How does a small helical protein take hold of a surface built mostly of β-strands, where greasy side chains lie among charged ones and exposed backbone groups? Covering the nonpolar parts is favourable, but any polar group that loses its water needs a new partner. That is the problem a DUF3237 domain-containing protein from Pseudomonas poses for our 92-residue minibinder.

The target sequence: METLQLHKMLTVHLHIDEPQSLCRPHQGKRRSGEIRGGEFHGERLQGRVLAGGSLFLVPQDDNLARFSLYYTLMTDDGIKIDVVGEGLVAVDGTDQAPLTEAYCRCTCSTQFSVPSGDHDYLQRNLYIGGVNIKAGDTSMRFSIFQVNQI

The starting binder: SREYELQNKIVIALFYAGMIDNDEMYNKLNQYFLDIHAAIKAGDYKKAAEIAGEALAEAQKYYEEAPEETKGDYERLFQIVQELKEELEALA

Structure prediction before any mutation:
């Protein structure tokens, strides 16, 4: 019998305005936002998140929404990597809580577009990402995992 | 099958562990989870449950030293590993 292994590859800090507001998807219409920048680090690469990326959020029901993320990483050695994340924002049983106690999780698939070279393994593997968003958060800290079969 | 369902809980536990901001803890828990996987494949559910208990104890040590604002991140990890342990004990 086979199982899956997750290998943590990247931590990506995305700077967006009021990330905790995502924990109330049922209170809003379709939303969009700008990713203003950030930084990332991982086992094999590190650098900055370029400004100008986008977040799109489409409510599905009272405690669930679909979201999309589009952003570009700039590695310290000057390589641009385009990233697309698509997934769900789920509110964990606290949709009646005040926003100051907001709590939710984002989970997504993650795809990379990379020039041929030292980082093209990112196009040869499957990736998923996640973050918990809580009151007081000033950025979204995504963990991105390579999915391997073992 | 029941083994498949148990292995899915391990993958979920790894995911929750990785969302905690502590790579050292993640690496240690990953090893525990690999050992649980191997014990389940061997049909040794008692051993798998014992290792799950050890993983919980390890995670608890990191929880106690974690910044207060991040302690909530551990709740899902504790819940899923506890459920895994209890299911393994029932099979032992």
């Amino acid at each position: 019998m086979e199982t899956l292994q997750l290998h943590k590859m990247l931590t990506v800090h995305l700077h967006i305005d009021e990330p905790q507001s995502l924990c109330r998807p049922h209170q809003g219409k379709r939303r969009s936002g700008e990713i203003r920048g950030g930084e990332f680090h991982g086992e094999r690469l590190q650098g900055r998140v370029l400004a100008g990326g986008s977040l799109f959020l489409v409510p599905q029901d009272d405690n669930l929404a679909r979201f999309s993320l589009y952003y570009t990483l700039m590695t310290d050695d000057g390589i641009k990597i385009d990233v697309v994340g698509e997934g769900l924002v789920a509110v964990d049983g606290t949709d009646q809580a005040p926003l100051t106690e907001a709590y939710c999780r984002c989970t997504c698939s993650t795809q990379f577009s990379v020039p041929s070279g030292d980082h093209d393994y990112l196009q040869r593997n499957l990736y998923i990402g996640g973050v918990n968003i809580k009151a007081g958060d000033t950025s979204m800290r995504f963990s991105i995992f390579q999915v391997n079969q073992i | 099958s029941r083994e498949y369902e148990l292995q899915n809980k391990i993958v979920i536990a790894l995911f929750y562990a990785g969302m905690i901001d502590n790579d050292e803890m993640y690496n240690k828990l990953n090893q525990y989870f690999l050992d649980i996987h191997a014990a389940i494949k061997a049909g040794d559910y008692k051993k798998a449950a014992e290792i799950a208990g050890e993983a919980l104890a390890e995670a608890q040590k990191y929880y106690e030293e974690a910044p207060e604002e991040t302690k909530g991140d551990y709740e899902r990890l504790f819940q899923i590993v506890q459920e895994l342990k209890e299911e393994l004990e029932a099979l032992a």

Every structure here is computed, and every effect reflects a model's assessment of the interface rather than a measurement. Each trial makes a replacement in the running best, which at first is the starting binder.

## Trial 1: E24P

Problem. The binder's Glu24, in helix 2, has no steady contact with the target. Does E24P favour or disfavour binding?

Solution. It is predicted to do neither, and the running best stays. Proline also makes no lasting contact. It often disrupts helices, but is probably tolerated here because a helix's first turn does not need its backbone NH.

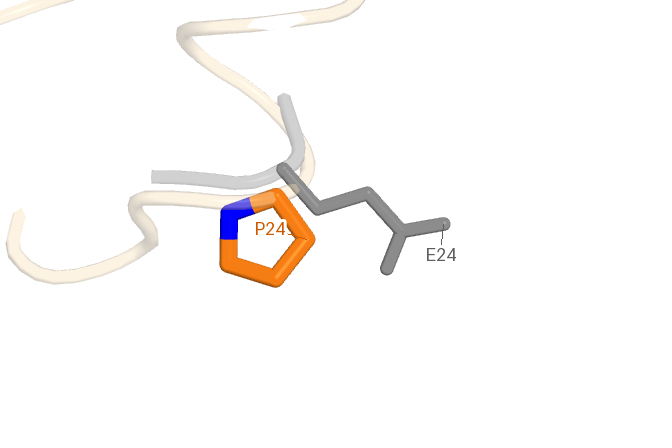
E24P, with the old side chain gray and the new one orange; target residues, blue in other close-ups, are too distant to be drawn. The close-ups each come from a single predicted structure, whose polar contacts are dashed; the text goes by what most predictions agree on, which may be fewer bonds.

## Trial 2: D23T

Problem. Next door in helix 2, Asp23 forms a salt bridge with the target's Lys8. What is the likely effect of D23T?

Solution. A predicted loss in binding, so Asp23 stays. The variant cannot be placed on the target with confidence. A plausible reason is that neutral threonine cannot balance the lysine's positive charge.

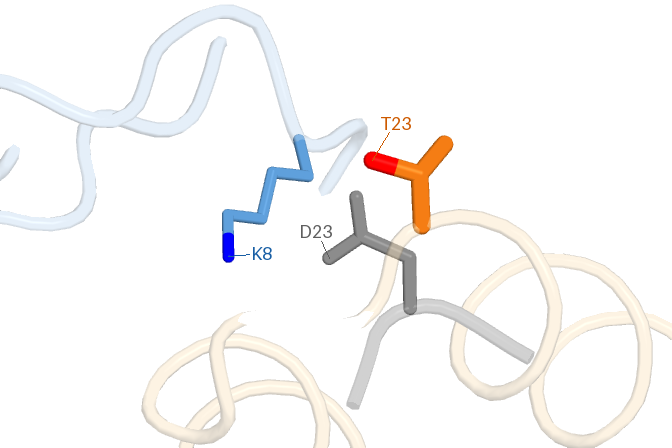
D23T beside the target's Lys8.

## Trial 3: L14F

Problem. Leu14, in the binder's helix 1, rests against the target's Leu6. Is binding lower or higher after L14F?

Solution. Much higher, by prediction, and this variant becomes the running best. Phe14 touches both Gln5 and Leu6 of the target. Elsewhere, binder Gln7 gains hydrogen bonds to target Glu2 and Thr3, and binder Met19 reaches target Phe145. The broad ring probably fills space that leucine leaves open, helping the whole helix settle.

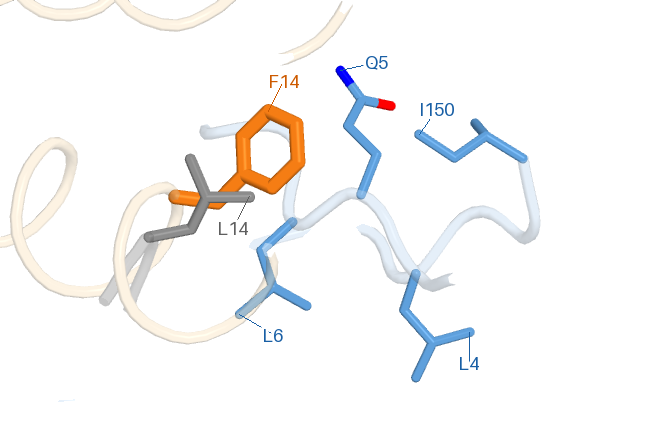
L14F with the target's Leu4, Gln5, Leu6 and Ile150.

## Trial 4: H37E

Problem. His37, in binder helix 2, lies against the target's Met1, Glu2, Thr3 and Ile150. Before H37E goes on an order sheet, does it hurt binding?

Solution. Yes, predicted binding suffers badly, and His37 stays. Glutamate keeps only the Thr3 contact, and binder Gln7 loses its new hydrogen bonds, although binder Tyr4 now touches target Met1. Trading a flat ring for a negative charge near target Glu2 probably costs packing and adds repulsion.

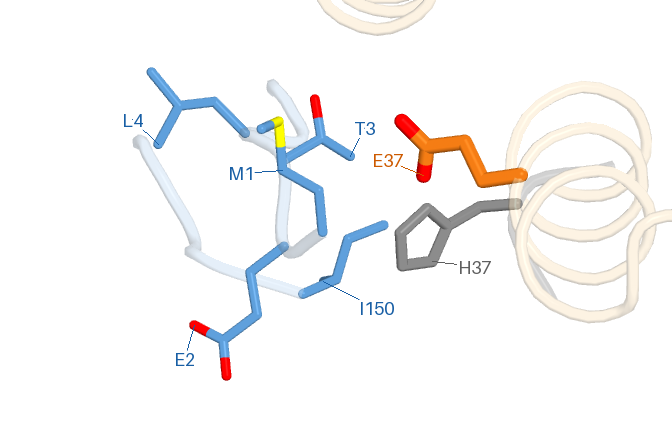
H37E with the target's Met1, Glu2, Thr3, Leu4 and Ile150.

## Trial 5: Y26F

Problem. Tyr26, in binder helix 2, touches target His7 and Lys8 and hydrogen-bonds to the backbone of Leu6 and Lys8. Would you label Y26F a gain, a loss or neutral?

Solution. A loss in modelled binding, so tyrosine remains. Phenylalanine still touches His7 and Lys8, but the hydrogen bonds vanish. These side chains differ only by a hydroxyl, which suggests that its pairing with the target backbone matters.

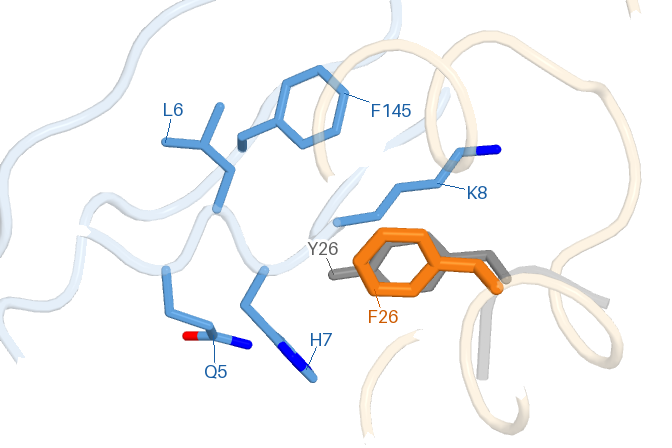
Y26F with the target's Gln5, Leu6, His7, Lys8 and Phe145.

## Trial 6: D21W

Problem. Asp21, in the binder loop after helix 1, leans on the target's Arg141. Does D21W leave binding intact?

Solution. No, it impairs predicted binding and is dropped. Tryptophan still meets Arg141, but binder Met19 loses its backbone hydrogen bond to that arginine, amid other gains and losses. The bulky ring may disturb the loop, and it removes a charge that complements arginine.

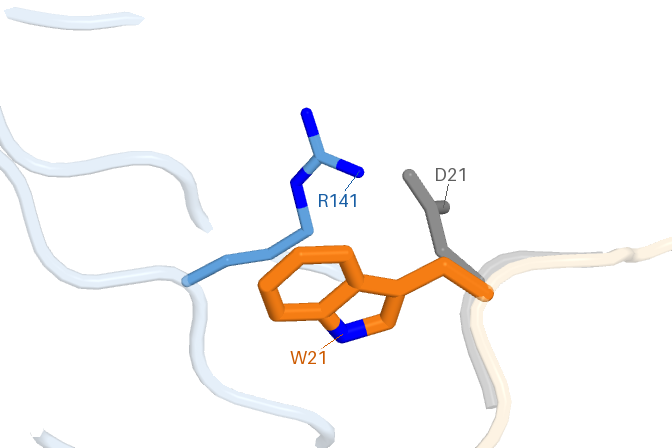
D21W beside the target's Arg141.

## Trial 7: M19L

Problem. Met19 ends binder helix 1, covering target Gly130, Val131 and Phe145 while its backbone hydrogen-bonds to Arg141. Does M19L favour or disfavour binding?

Solution. It disfavours binding in the prediction, so Met19 stays. Leucine keeps the other contacts but misses Val131. Both residues are hydrophobic, so shape is the likely issue: branched leucine lacks methionine's flexible reach.

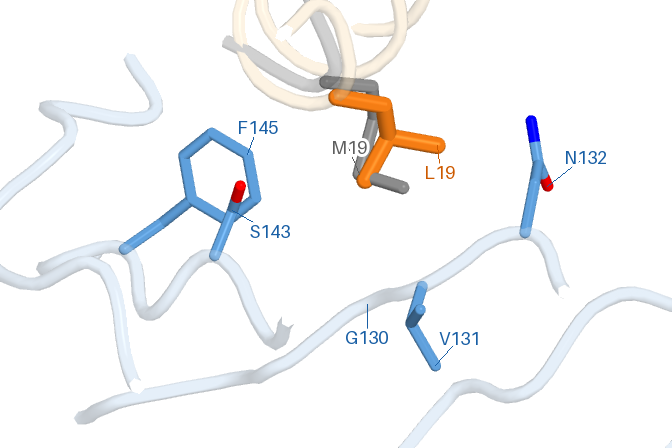
M19L with the target's Gly130, Val131, Asn132, Ser143 and Phe145.

## Trial 8: I20M

Problem. Ile20, in the binder loop, hydrogen-bonds through its backbone to target Lys8. What is the likely effect of I20M?

Solution. A predicted gain in binding, and Met20 joins Phe14 in the running best. Its own contact is unchanged. Binder Phe14 now reaches target Ile150, and binder His37 bonds to the backbone of target Met1 while leaving Glu2. Binder Tyr26 loses its bond to target Leu6. These contacts do not clearly explain the gain, though removing a β-branched residue may relax the loop.

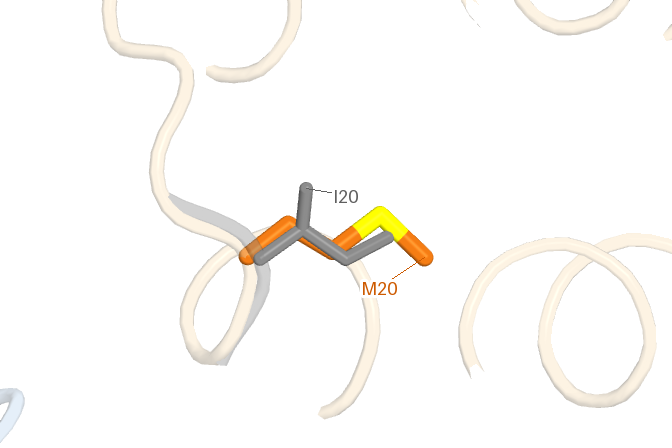
I20M, with no target residue near enough to be drawn.

## Trial 9: Y26R

Problem. In binder helix 2, Tyr26 now lies against target Lys8 and hydrogen-bonds to its backbone. Is binding lower or higher after Y26R?

Solution. Predicted binding is far lower, and Tyr26 stays. No reliable arrangement of the complex emerges. Arginine can donate hydrogen bonds, but it gives up the ring and brings positive charge toward a lysine. Together with Y26F, this suggests that the position prefers a hydroxyl held on a rigid, neutral ring.

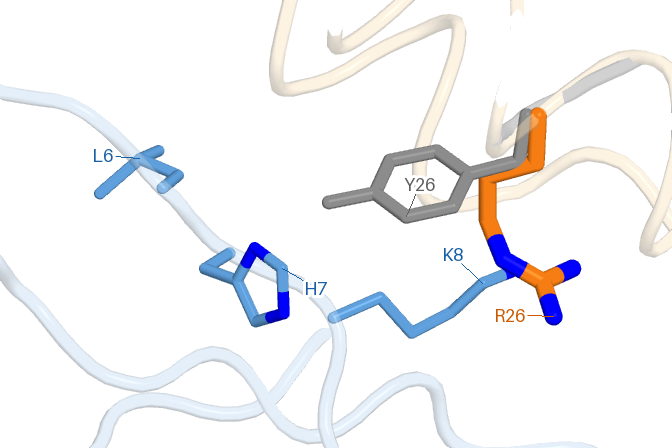
Y26R laid onto the earlier design's pose, with the target's Leu6, His7 and Lys8.

## Trial 10: G18S

Problem. The backbone of Gly18, in binder helix 1, hydrogen-bonds to target Lys8 and Ser143. Before we order G18S, does it hurt binding?

Solution. Yes, computed binding suffers severely, so glycine remains. The model cannot dock this variant convincingly. Having no side chain probably lets glycine bring the helix close to the sheet, where even serine would be crowded.

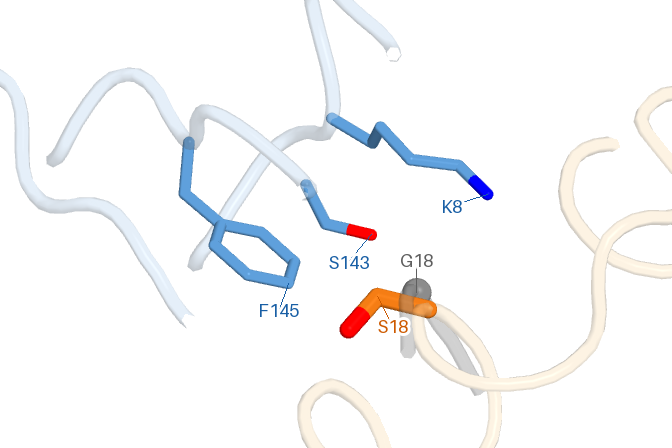
G18S laid onto the earlier design's pose, with the target's Lys8, Ser143 and Phe145.

## Trial 11: M19L beside Met20

Problem. With Met20 as its neighbour, binder Met19 still covers target Gly130, Val131 and Phe145 and bonds to Arg141. In this setting, is M19L a gain, a loss or neutral?

Solution. A large predicted loss, and Met19 stays. Leucine again misses Val131. It picks up target Arg105, and binder Asp73 gains a hydrogen bond to target Asn132, but these apparently do not compensate. The contacts leave it unclear why the penalty is larger this time.

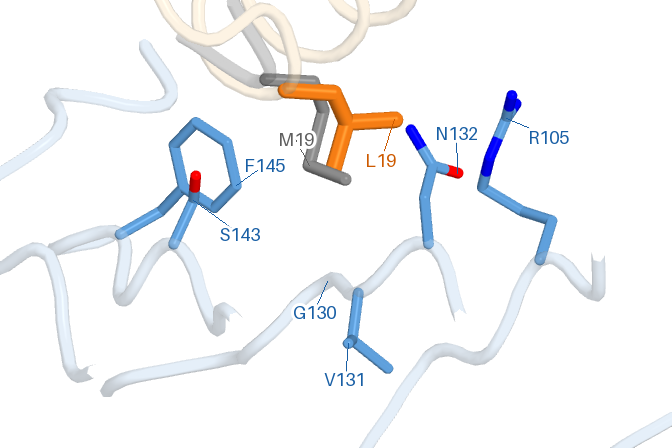
M19L with the target's Arg105, Gly130, Val131, Asn132, Ser143 and Phe145.

## Trial 12: F14V

Problem. Phe14, in binder helix 1, now spans target Leu4, Gln5, Leu6 and Ile150. Does F14V leave binding intact?

Solution. No, it greatly impairs modelled binding, so Phe14 is kept. Valine reaches only Leu6, the binder shifts, and its Glu3 and Gln7 lose hold of the target's N-terminus. With leucine and valine both falling short of phenylalanine, this patch seems to reward a broad side chain.

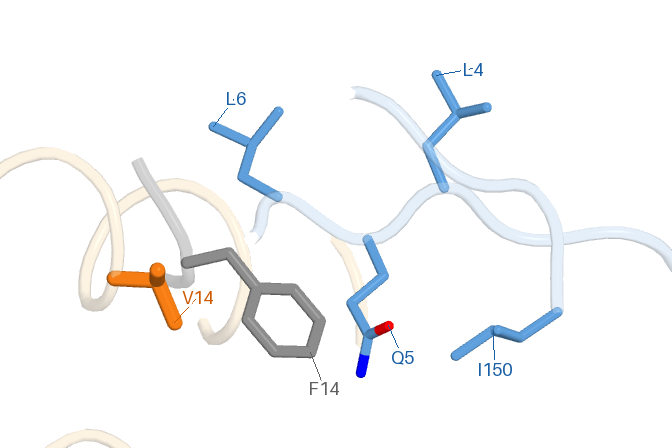
F14V with the target's Leu4, Gln5, Leu6 and Ile150.

## Trial 13: Q7H

Problem. Gln7, in binder helix 1, lies along target Met1, Glu2 and Thr3. It hydrogen-bonds to the Glu2 backbone and, through its own backbone, to Thr3. Does Q7H favour or disfavour binding?

Solution. It is predicted to disfavour binding strongly, and Gln7 stays. Histidine still hydrogen-bonds to both partners but no longer nestles against Glu2. Binder Phe14 loses target Leu4 and Ile150, and binder His37 loses its bond to target Met1. The stiffer ring may satisfy its own partners at the expense of the surrounding fit.

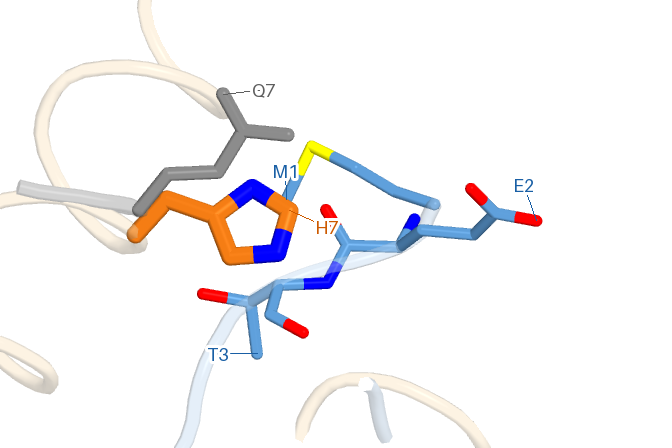
Q7H with the target's Met1, Glu2 and Thr3.

## Trial 14: Q7L

Problem. Take the same binder Gln7, touching target Met1 and hydrogen-bonded to Glu2 and Thr3. What is the likely effect of Q7L?

Solution. A loss in computed binding, so glutamine remains. Leucine touches Met1 and Thr3 without the hydrogen bonds, and binder Phe14 slips off target Leu4. Since histidine keeps such bonds and fares worse, glutamine's advantage probably combines shape with polarity.

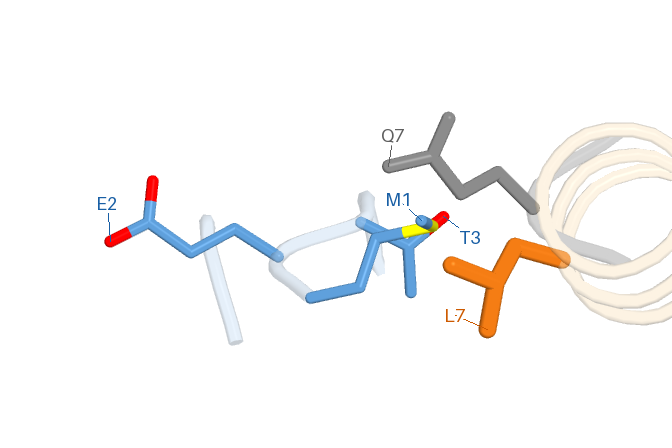
Q7L with the target's Met1, Glu2 and Thr3.

## Trial 15: F15D

Problem. Phe15, in binder helix 1, sits on target Leu6 and Phe145. Is binding lower or higher after F15D?

Solution. It is expected to be far lower, and Phe15 stays. The variant finds no dependable position on the target. Aspartate removes a large nonpolar surface, and burying its charge against these greasy residues would probably be costly.

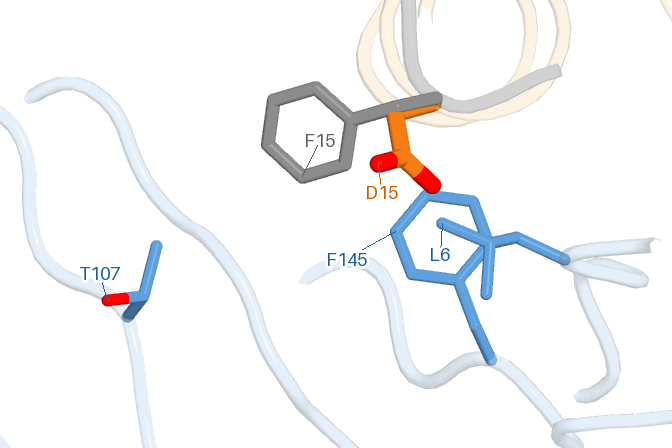
F15D laid onto the earlier design's pose, with the target's Leu6, Thr107 and Phe145.

## Trial 16: M19S

Problem. At the end of binder helix 1, Met19 contacts target Gly130, Val131, Phe145 and Arg141. Before M19S goes on the order sheet, does it hurt binding?

Solution. Yes, predicted binding suffers greatly, and methionine is kept. Serine only grazes target Ser143 and Phe145, and the Arg141 hydrogen bond is gone. Binder Phe15 gains target Gly130, while binder Phe14 loses target Ile150. As with leucine, reach seems to be lacking, and serine also gives up hydrophobic surface.

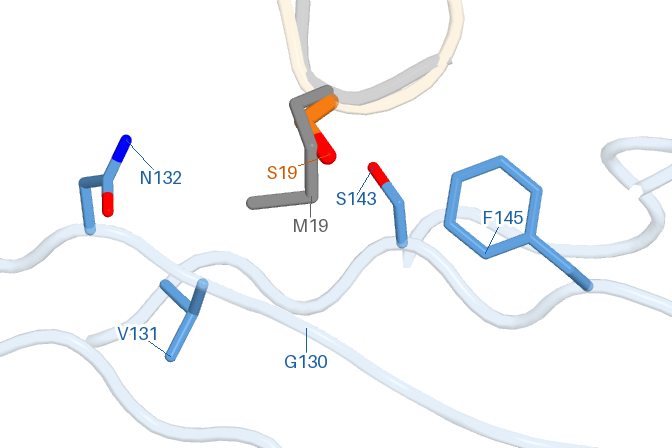
M19S with the target's Gly130, Val131, Asn132, Ser143 and Phe145.

## What this target wants

The best design overall carries L14F+I20M. It is predicted to bind far better than the start, with a confidently modelled interface.

Its sequence: SREYELQNKIVIAFFYAGMMDNDEMYNKLNQYFLDIHAAIKAGDYKKAAEIAGEALAEAQKYYEEAPEETKGDYERLFQIVQELKEELEALA

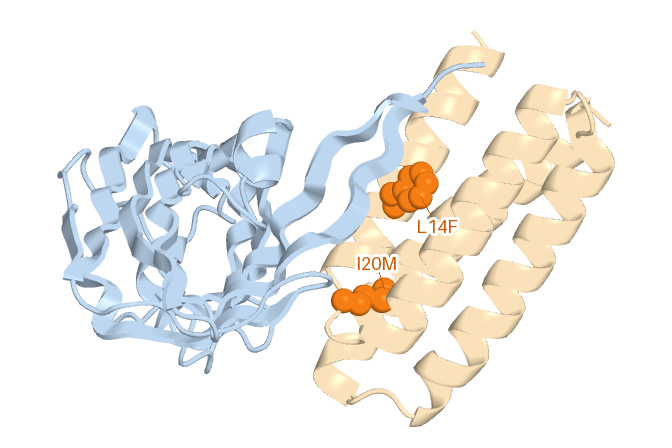
The final complex, with the target pale blue, the binder pale orange and the side chains of L14F+I20M as orange spheres.

The predictions favour a hydrophobic centre on binder helix 1: a broad ring at position 14 over target Leu4, Leu6 and Ile150, phenylalanine at 15 against Leu6 and Phe145, and a long, flexible methionine at 19 reaching Val131. They favour glycine at binder position 18, where the backbone meets the target, and methionine over isoleucine at 20, for less certain reasons.

Around that centre, they favour well-fitted polar residues. The binder's Gln7 and His37 hold the target's N-terminus, and its Tyr26 offers a hydroxyl to the backbone of target Lys8. Aspartate is preferred at binder position 21, beside target Arg141, and at 23, which pairs with target Lys8 at the start and His41 in the final model.

They disfavour shrinking or charging the hydrophobic centre, crowding the glycine, placing like charges near target Glu2 or Lys8, and removing the groups that hydrogen-bond to the target backbone.